Q: The target is the bacterial tRNA methyltransferase TrmD. How does the starting 68-residue minibinder sit on it?

Target: MDNLYIALVHYPVVNKKNKTIGSALTTIDMHDIARASMTFGVKRVYVITPFQDQADLAHEVIRHWTQGAGSRLNPSRKQALELIRVADTFEAAVQQIQAEHNRPVVTIATSARMNQKTISPHALKQKQRSDTPCLLIFGTAWGLADELINQCDMQLDPITGPGDYNHLSVRSAASIYLDRLMNG

Starting design: VSREERRELVRQLEKFEESAREALEKVRKFERDDNNDERDLLSIIYSIERAIHFLTSVEELLEYIRRE

The predicted pose of the binder on its target:
């Protein structure tokens, strides 16, 4: 998959009562997802938030590590954080990718919940041409809002273990899916 | 340790201190205020995450200096 993109969605997501909310950006998510994305050859990571203070924080982190003191200390971290773009909405990120390729992007939701028929990472990789632009979409908080999942072209199988514990951090989920898609 | 590295360490710690103080002020207001909402919580988290950002910068600068 030569044109894989990631969206980290902070709105619309749900709380534990299934109410649509916006979630807070964390700097550890930015660092870890950027580093995993650089490792696995992701083209770009979109941080999705409509809230100005959240966007300002994301830009402050990016500037420090790509242009500021952090860039001189850690050139490899600079490379990873250069993958991050901030977008106001999920739709804005989709439109940017589609404009770049002059074709539809394939949107692929992730969720611990089974909202629709899912596909394995192996089957997804076999179904798509290597040059097809694909957007892999992660929710923070208690996950993507159901209406966003239902708009996506497909959903990946949830990551499961041998028991009932199903609470991977988004950073861990992203790394696992990326490894299964790129190396599996 | 270069003079510039020592100056940068001071600057990053000062930014951390300022950001941590701002976070504490917001938490104190949140504790006193009977009418809090989700935006107040997001504002607190924003300040805490900024403080974490500057502290991370300090930790990585110290590790860089130590390895040289």
């Amino acid at each position: 998959m030569d044109n894989l993109y990631i969206a980290l969605v902070h709105y619309p997501v749900v709380n534990k009562k299934n109410k649509t909310i916006g979630s807070a950006l964390t700097t550890i998510d930015m660092h870890d997802i950027a580093r995993a994305s650089m490792t696995f050859g992701v083209k770009r990571v979109y941080v999705i938030t409509p809230f100005q203070d959240q966007a300002d924080l994301a830009h402050e982190v990016i500037r420090h590590w790509t242009q500021g003191a952090g860039s001189r200390l850690n050139p490899s971290r600079k490379q990873a954080l250069e993958l991050i773009r901030v977008a106001d909405t999920f739709e804005a990120a989709v439109q940017q990718i589609q404009a770049e390729h002059n074709r539809p992007v394939v949107t692929i939701a992730t969720s611990a919940r089974m909202n629709q028929k899912t596909i394995s990472p192996h089957a997804l990789k076999q179904k798509q041409r290597s040059d097809t632009p694909c957007l892999l979409i992660f929710g923070t908080a208690w996950g993507l809002a159901d209406e966003l999942i239902n708009q996506c072209d497909m959903q990946l199988d949830p990551i499961t273990g041998p028991g009932d514990y199903n609470h991977l951090s988004v950073r861990s989920a992203a790394s696992i899916y990326l490894d299964r898609l790129m190396n599996g | 340790v270069s003079r510039e590295e020592r100056r940068e360490l001071v600057r990053q710690l000062e930014k951390f201190e300022e950001s941590a103080r701002e976070a504490l002020e917001k938490v104190r207001k949140f504790e006193r205020d009977d009418n809090n909402d989700e935006r107040d919580l997001l504002s607190i988290i924003y300040s805490i995450e900024r403080a974490i950002h500057f502290l991370t910068s300090v930790e990585e600068l110290l590790e860089y200096i130590r390895r040289e």

A: Mainly through its second helix, which runs from the target's A24 loop past L57 and H64 to L73. All structures and binding effects here are predictions from modelled interfaces, not measurements.

Q: What do the binder substitutions E49Q and E60M do?

A: Predicted binding is about unchanged, so the parent sequence stays. Q49 keeps the hydrogen bond to the target's T27 backbone but loses the one to its side chain. M60 still touches target W65 and trades a salt bridge with R77 for contact with N74.

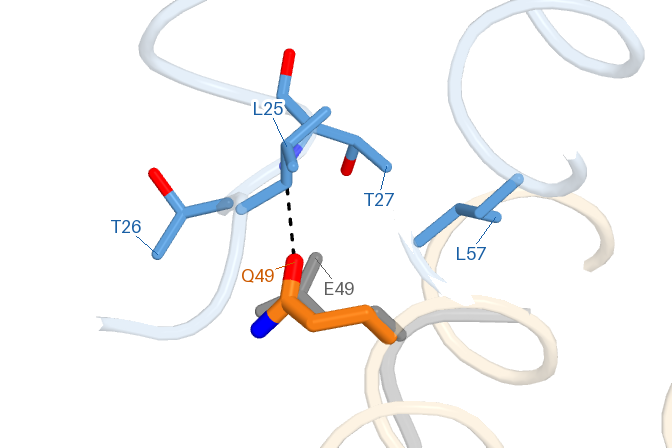
E49Q beside target L25, T26, T27 and L57, with the old side chain gray, the new orange and target residues blue. These views use one predicted model apiece and draw its polar contacts as dashes; the text counts only contacts that most of the models share.

Q: What about I45M with H53Y?

A: The calculation disfavors this design. M45 meets target A24 as isoleucine does. Y53 retains histidine's contacts with target V61 and H64, reaches T27 and hydrogen-bonds to W65, so the contacts alone don't explain the loss.

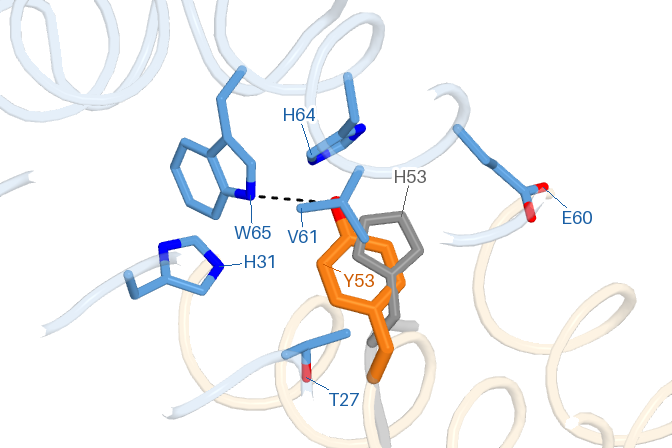
H53Y among target T27, H31, E60, V61, H64 and W65.

Q: And E49H with R50F?

A: This design is predicted to bind far worse, and has no reliable placement. In the parent sequence, E49 hydrogen-bonds to target T27 and R50 forms a salt bridge with target E60. Two rings may be poor replacements for those polar links.

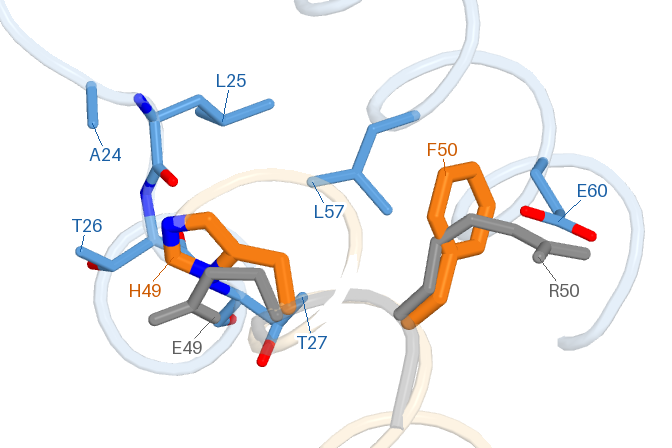
E49H and R50F laid onto the parent's pose, near target T26, T27, L57 and E60.

Q: How do Y46F and L61K fare?

A: They are disfavored by the calculation. Without its hydroxyl, ring 46 keeps target D53 but leaves L57 for A24, F51 and Q54. K61 still lies against target L73, bringing a charge near a hydrophobic side chain. Either change could be responsible.

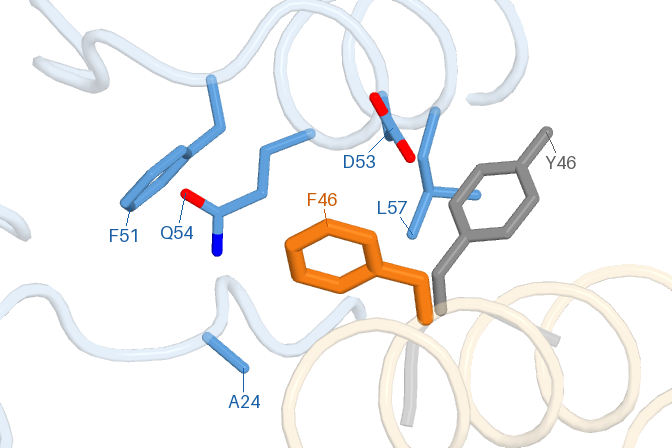
Y46F with target A24, F51, D53, Q54 and L57.

Q: What does H53F do alone?

A: It is predicted to bind worse. Phenylalanine keeps the contacts with target V61 and H64 and adds E60. Since the tyrosine design also loses ground, histidine's smaller, polar ring may suit this spot better.

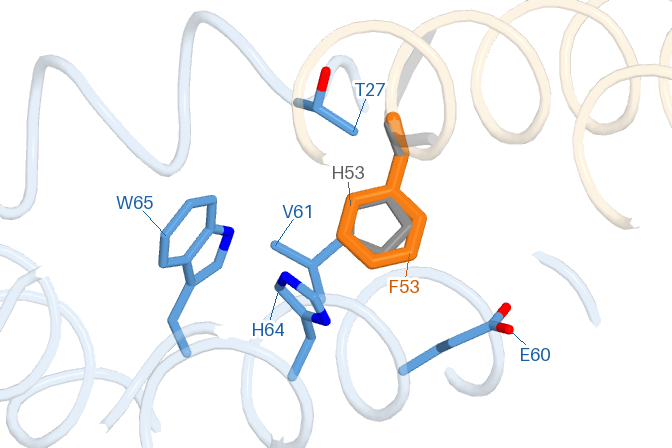
H53F among target T27, E60, V61, H64 and W65.

Q: What happens with Q12L and L42N?

A: The calculation has no real preference, and neither is kept. Position 12, on the binder's first helix, only grazes target H64 either way. N42 preserves leucine's contact with target A24 and adds a hydrogen bond to the G22 backbone, without a net benefit for the pair.

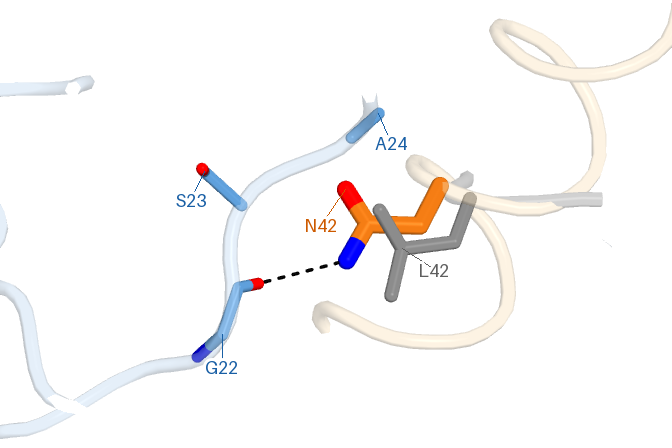
L42N beside target G22, S23 and A24.

Q: Suppose E49F is combined with H53Y?

A: That is strongly disfavored by the calculation, with no trustworthy pose. Phenylalanine cannot make glutamate's hydrogen bonds to target T27, and tyrosine may fit poorly near V61 and H64, but their shares of the loss are unknown.

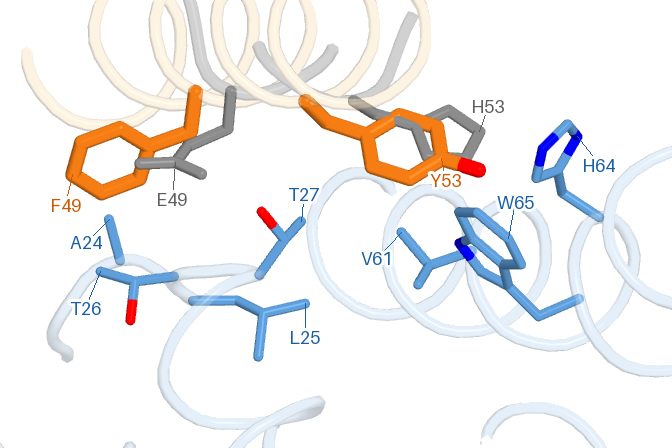
E49F and H53Y near target T26, T27, V61, H64 and W65.

Q: And R50E by itself?

A: The design is predicted to bind worse, and its placement is uncertain. Arginine lies along target L57 and pairs with target E60. Reversing its charge probably turns that attraction into repulsion.

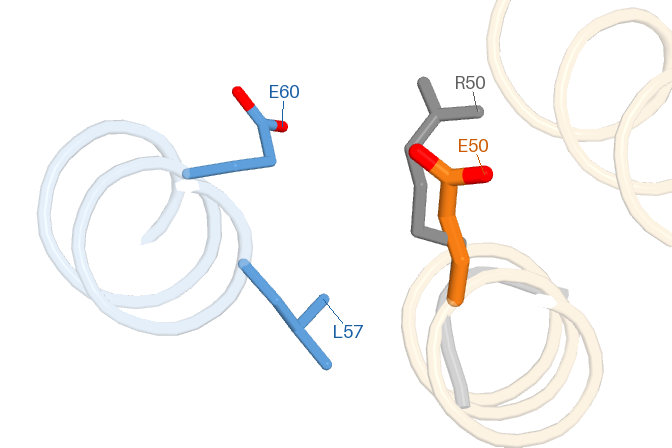
R50E beside target L57 and E60.

Q: What about E49L with R50Y?

A: Predicted binding is far worse, and no dependable pose emerges. Leucine's side chain cannot hydrogen-bond to target T27, and tyrosine offers no positive charge to target E60. Losing both polar links is a plausible cause.

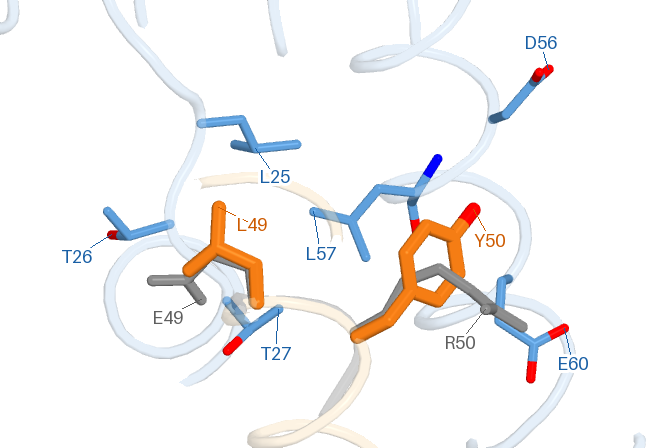
E49L and R50Y near target T26, T27, L57 and E60.

Q: How does the design with F16A and T56D do?

A: It is favored by the calculation and becomes the parent sequence. Binder position 16 has no lasting target contact before or after. T56 brushes target W65, while D56 has no consistent partner, so direct contacts leave the gain unexplained.

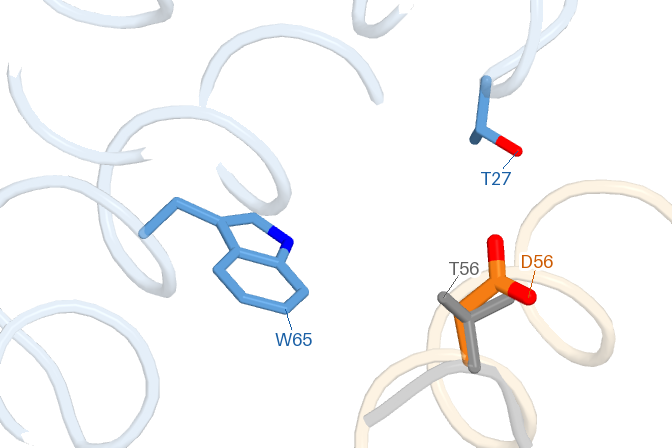
T56D with target T27 and W65.

Q: What do F54W and S57R do on that background?

A: The design is predicted to bind far worse and cannot be placed reliably. In the parent sequence, F54 rests against target E60, and the small S57 hydrogen-bonds to target H64. Enlarging both may crowd the facing helices.

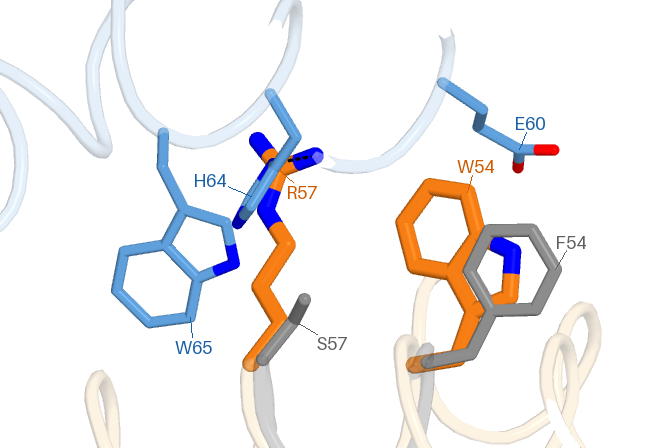
F54W and S57R near target E60, H64 and W65.

Q: And H53R with D56S?

A: The calculation strongly disfavors them, leaving the pose unresolved. A long, charged arginine may fit badly where histidine meets target V61 and H64. Binder D56 has no regular contact to lose, though its replacement could still matter.

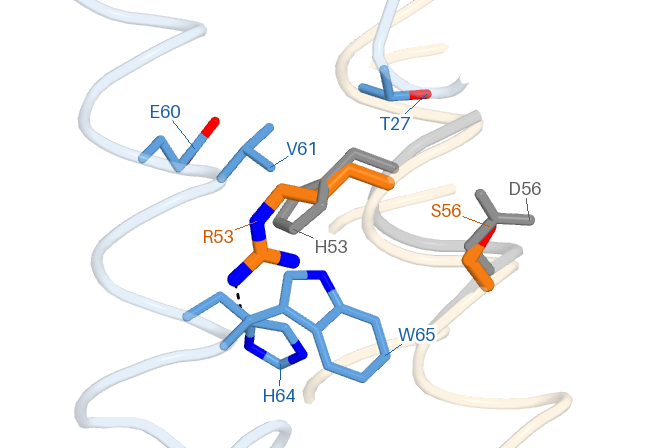
H53R and D56S near target T27, E60, V61, H64 and W65.

Q: What does K15E change?

A: This design is predicted to bind better, so E15 joins the parent sequence. Neither lysine nor glutamate here holds a target contact. Elsewhere, binder E38 now meets target I21, the L42 backbone hydrogen-bonds to target Q54, and binder D56 forms a salt bridge with target R77. The benefit seems indirect, perhaps through overall charge or a shift in seating.

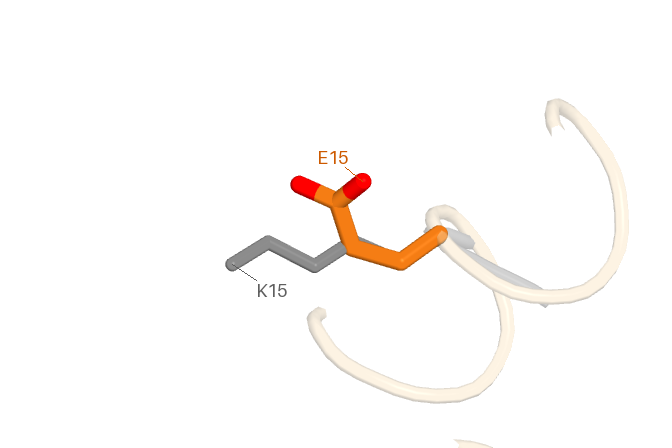
K15E, with no target residue close enough to draw.

Q: What about E38D with R39E?

A: The pair is disfavored by the calculation. The shorter D38 hardly reaches target I21, and E39 gives up arginine's contact with target F51 and salt bridge with D53. The links from binder L42 to target Q54 and binder F54 to target E60 also disappear, suggesting a wider loosening.

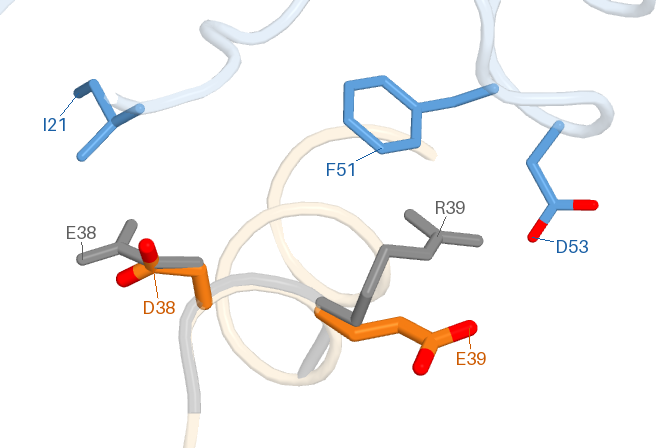
E38D and R39E with target I21, F51 and D53.

Q: How do I45Q and E49N fare?

A: They are favored by the calculation, and both enter the parent sequence. Q45 keeps the contact with target A24. N49 leaves target T26 and T27 and hydrogen-bonds to the L25 backbone instead. A short amide may suit this loop, though neither substitution is isolated. The gain comes despite binder E38 losing target I21, and binder R39 and D56 losing their salt bridges.

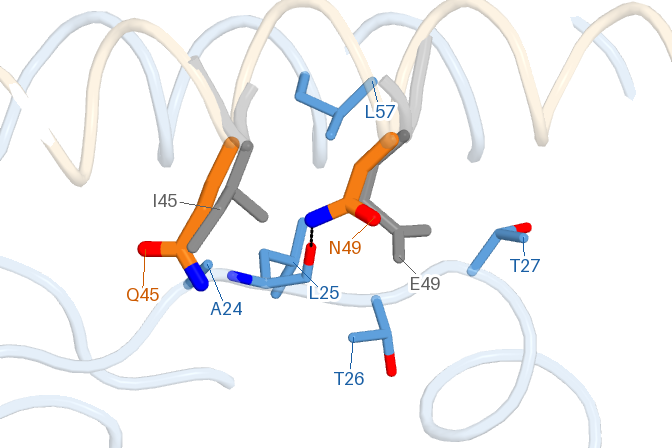
I45Q and E49N beside target A24, L25, T26, T27 and L57.

Q: What happens with Y64A?

A: It is predicted to bind about equally well, and the parent sequence keeps tyrosine. Alanine loses most of the contact with target L73, while binder E38 regains target I21. The large ring appears dispensable.

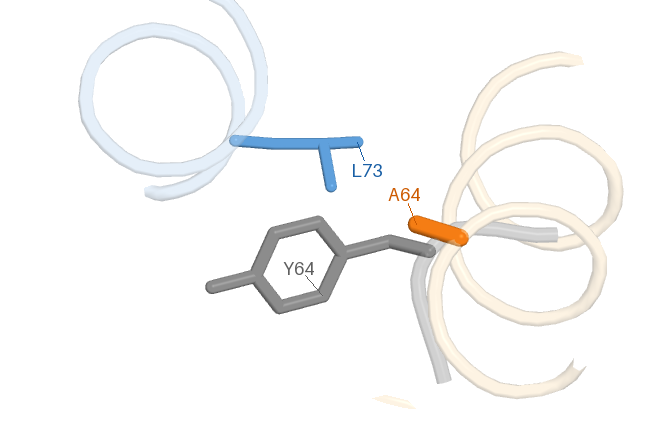
Y64A beside target L73.

Q: And R11E with S57P?

A: This design is predicted to bind far worse. Binder position 11 loses only a faint touch on target H64. P57 lies against target H64 and W65 but lacks serine's hydrogen bond. Proline also tends to distort helices, making it the likelier cause, although the effects aren't separated.

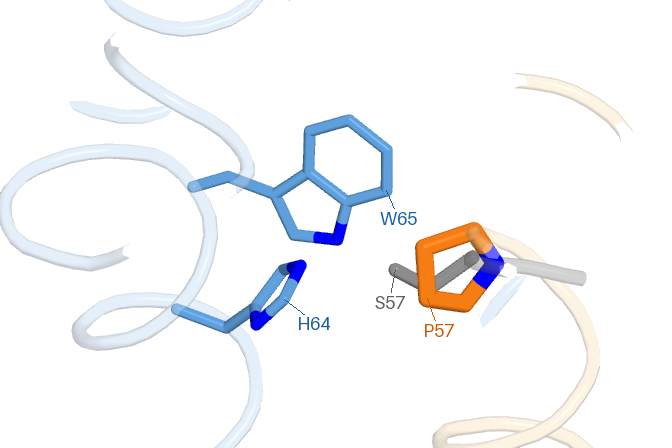
S57P with target H64 and W65.

Q: Which design is best overall?

A: The one carrying K15E, F16A, I45Q, E49N and T56D. It is predicted to bind far better than the start, with a confidently modelled interface.

Final design: VSREERRELVRQLEEAEESAREALEKVRKFERDDNNDERDLLSIQYSINRAIHFLDSVEELLEYIRRE

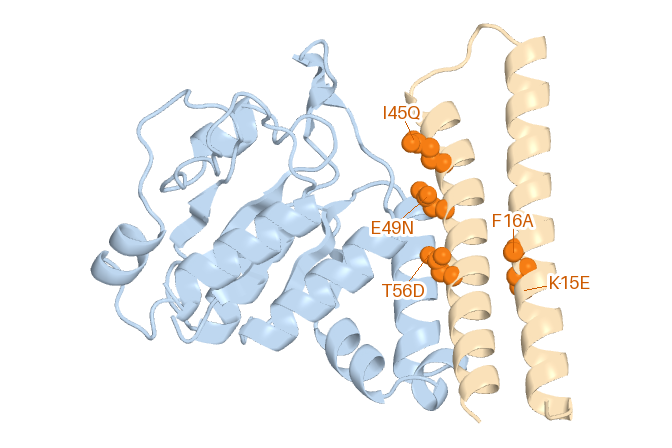
The final complex, with the target pale blue, the binder pale orange and side chains that differ from the start as orange spheres.

Q: What does this target want from a binder?

A: The predictions favor an intact second helix with a positive R50 facing target E60, a compact H53 against target V61 and H64, and a small S57 hydrogen-bonding to H64. At binder position 49, they favor an amide or acid that can hydrogen-bond to the target's L25–T27 backbone, with asparagine alongside Q45 doing best. Binder L42, Y46, F54 and L61 supply the surrounding packing, while positions 42, 60 and 64 appear to tolerate some change. Away from the main contacts, E15 is favored, as is A16 together with D56.

The predictions argue against a negative charge at binder position 50 and larger side chains at 53. Designs with rings or leucine at 49, arginine or proline at 57, or an acid at 39 also fare poorly, though that evidence comes only from paired substitutions.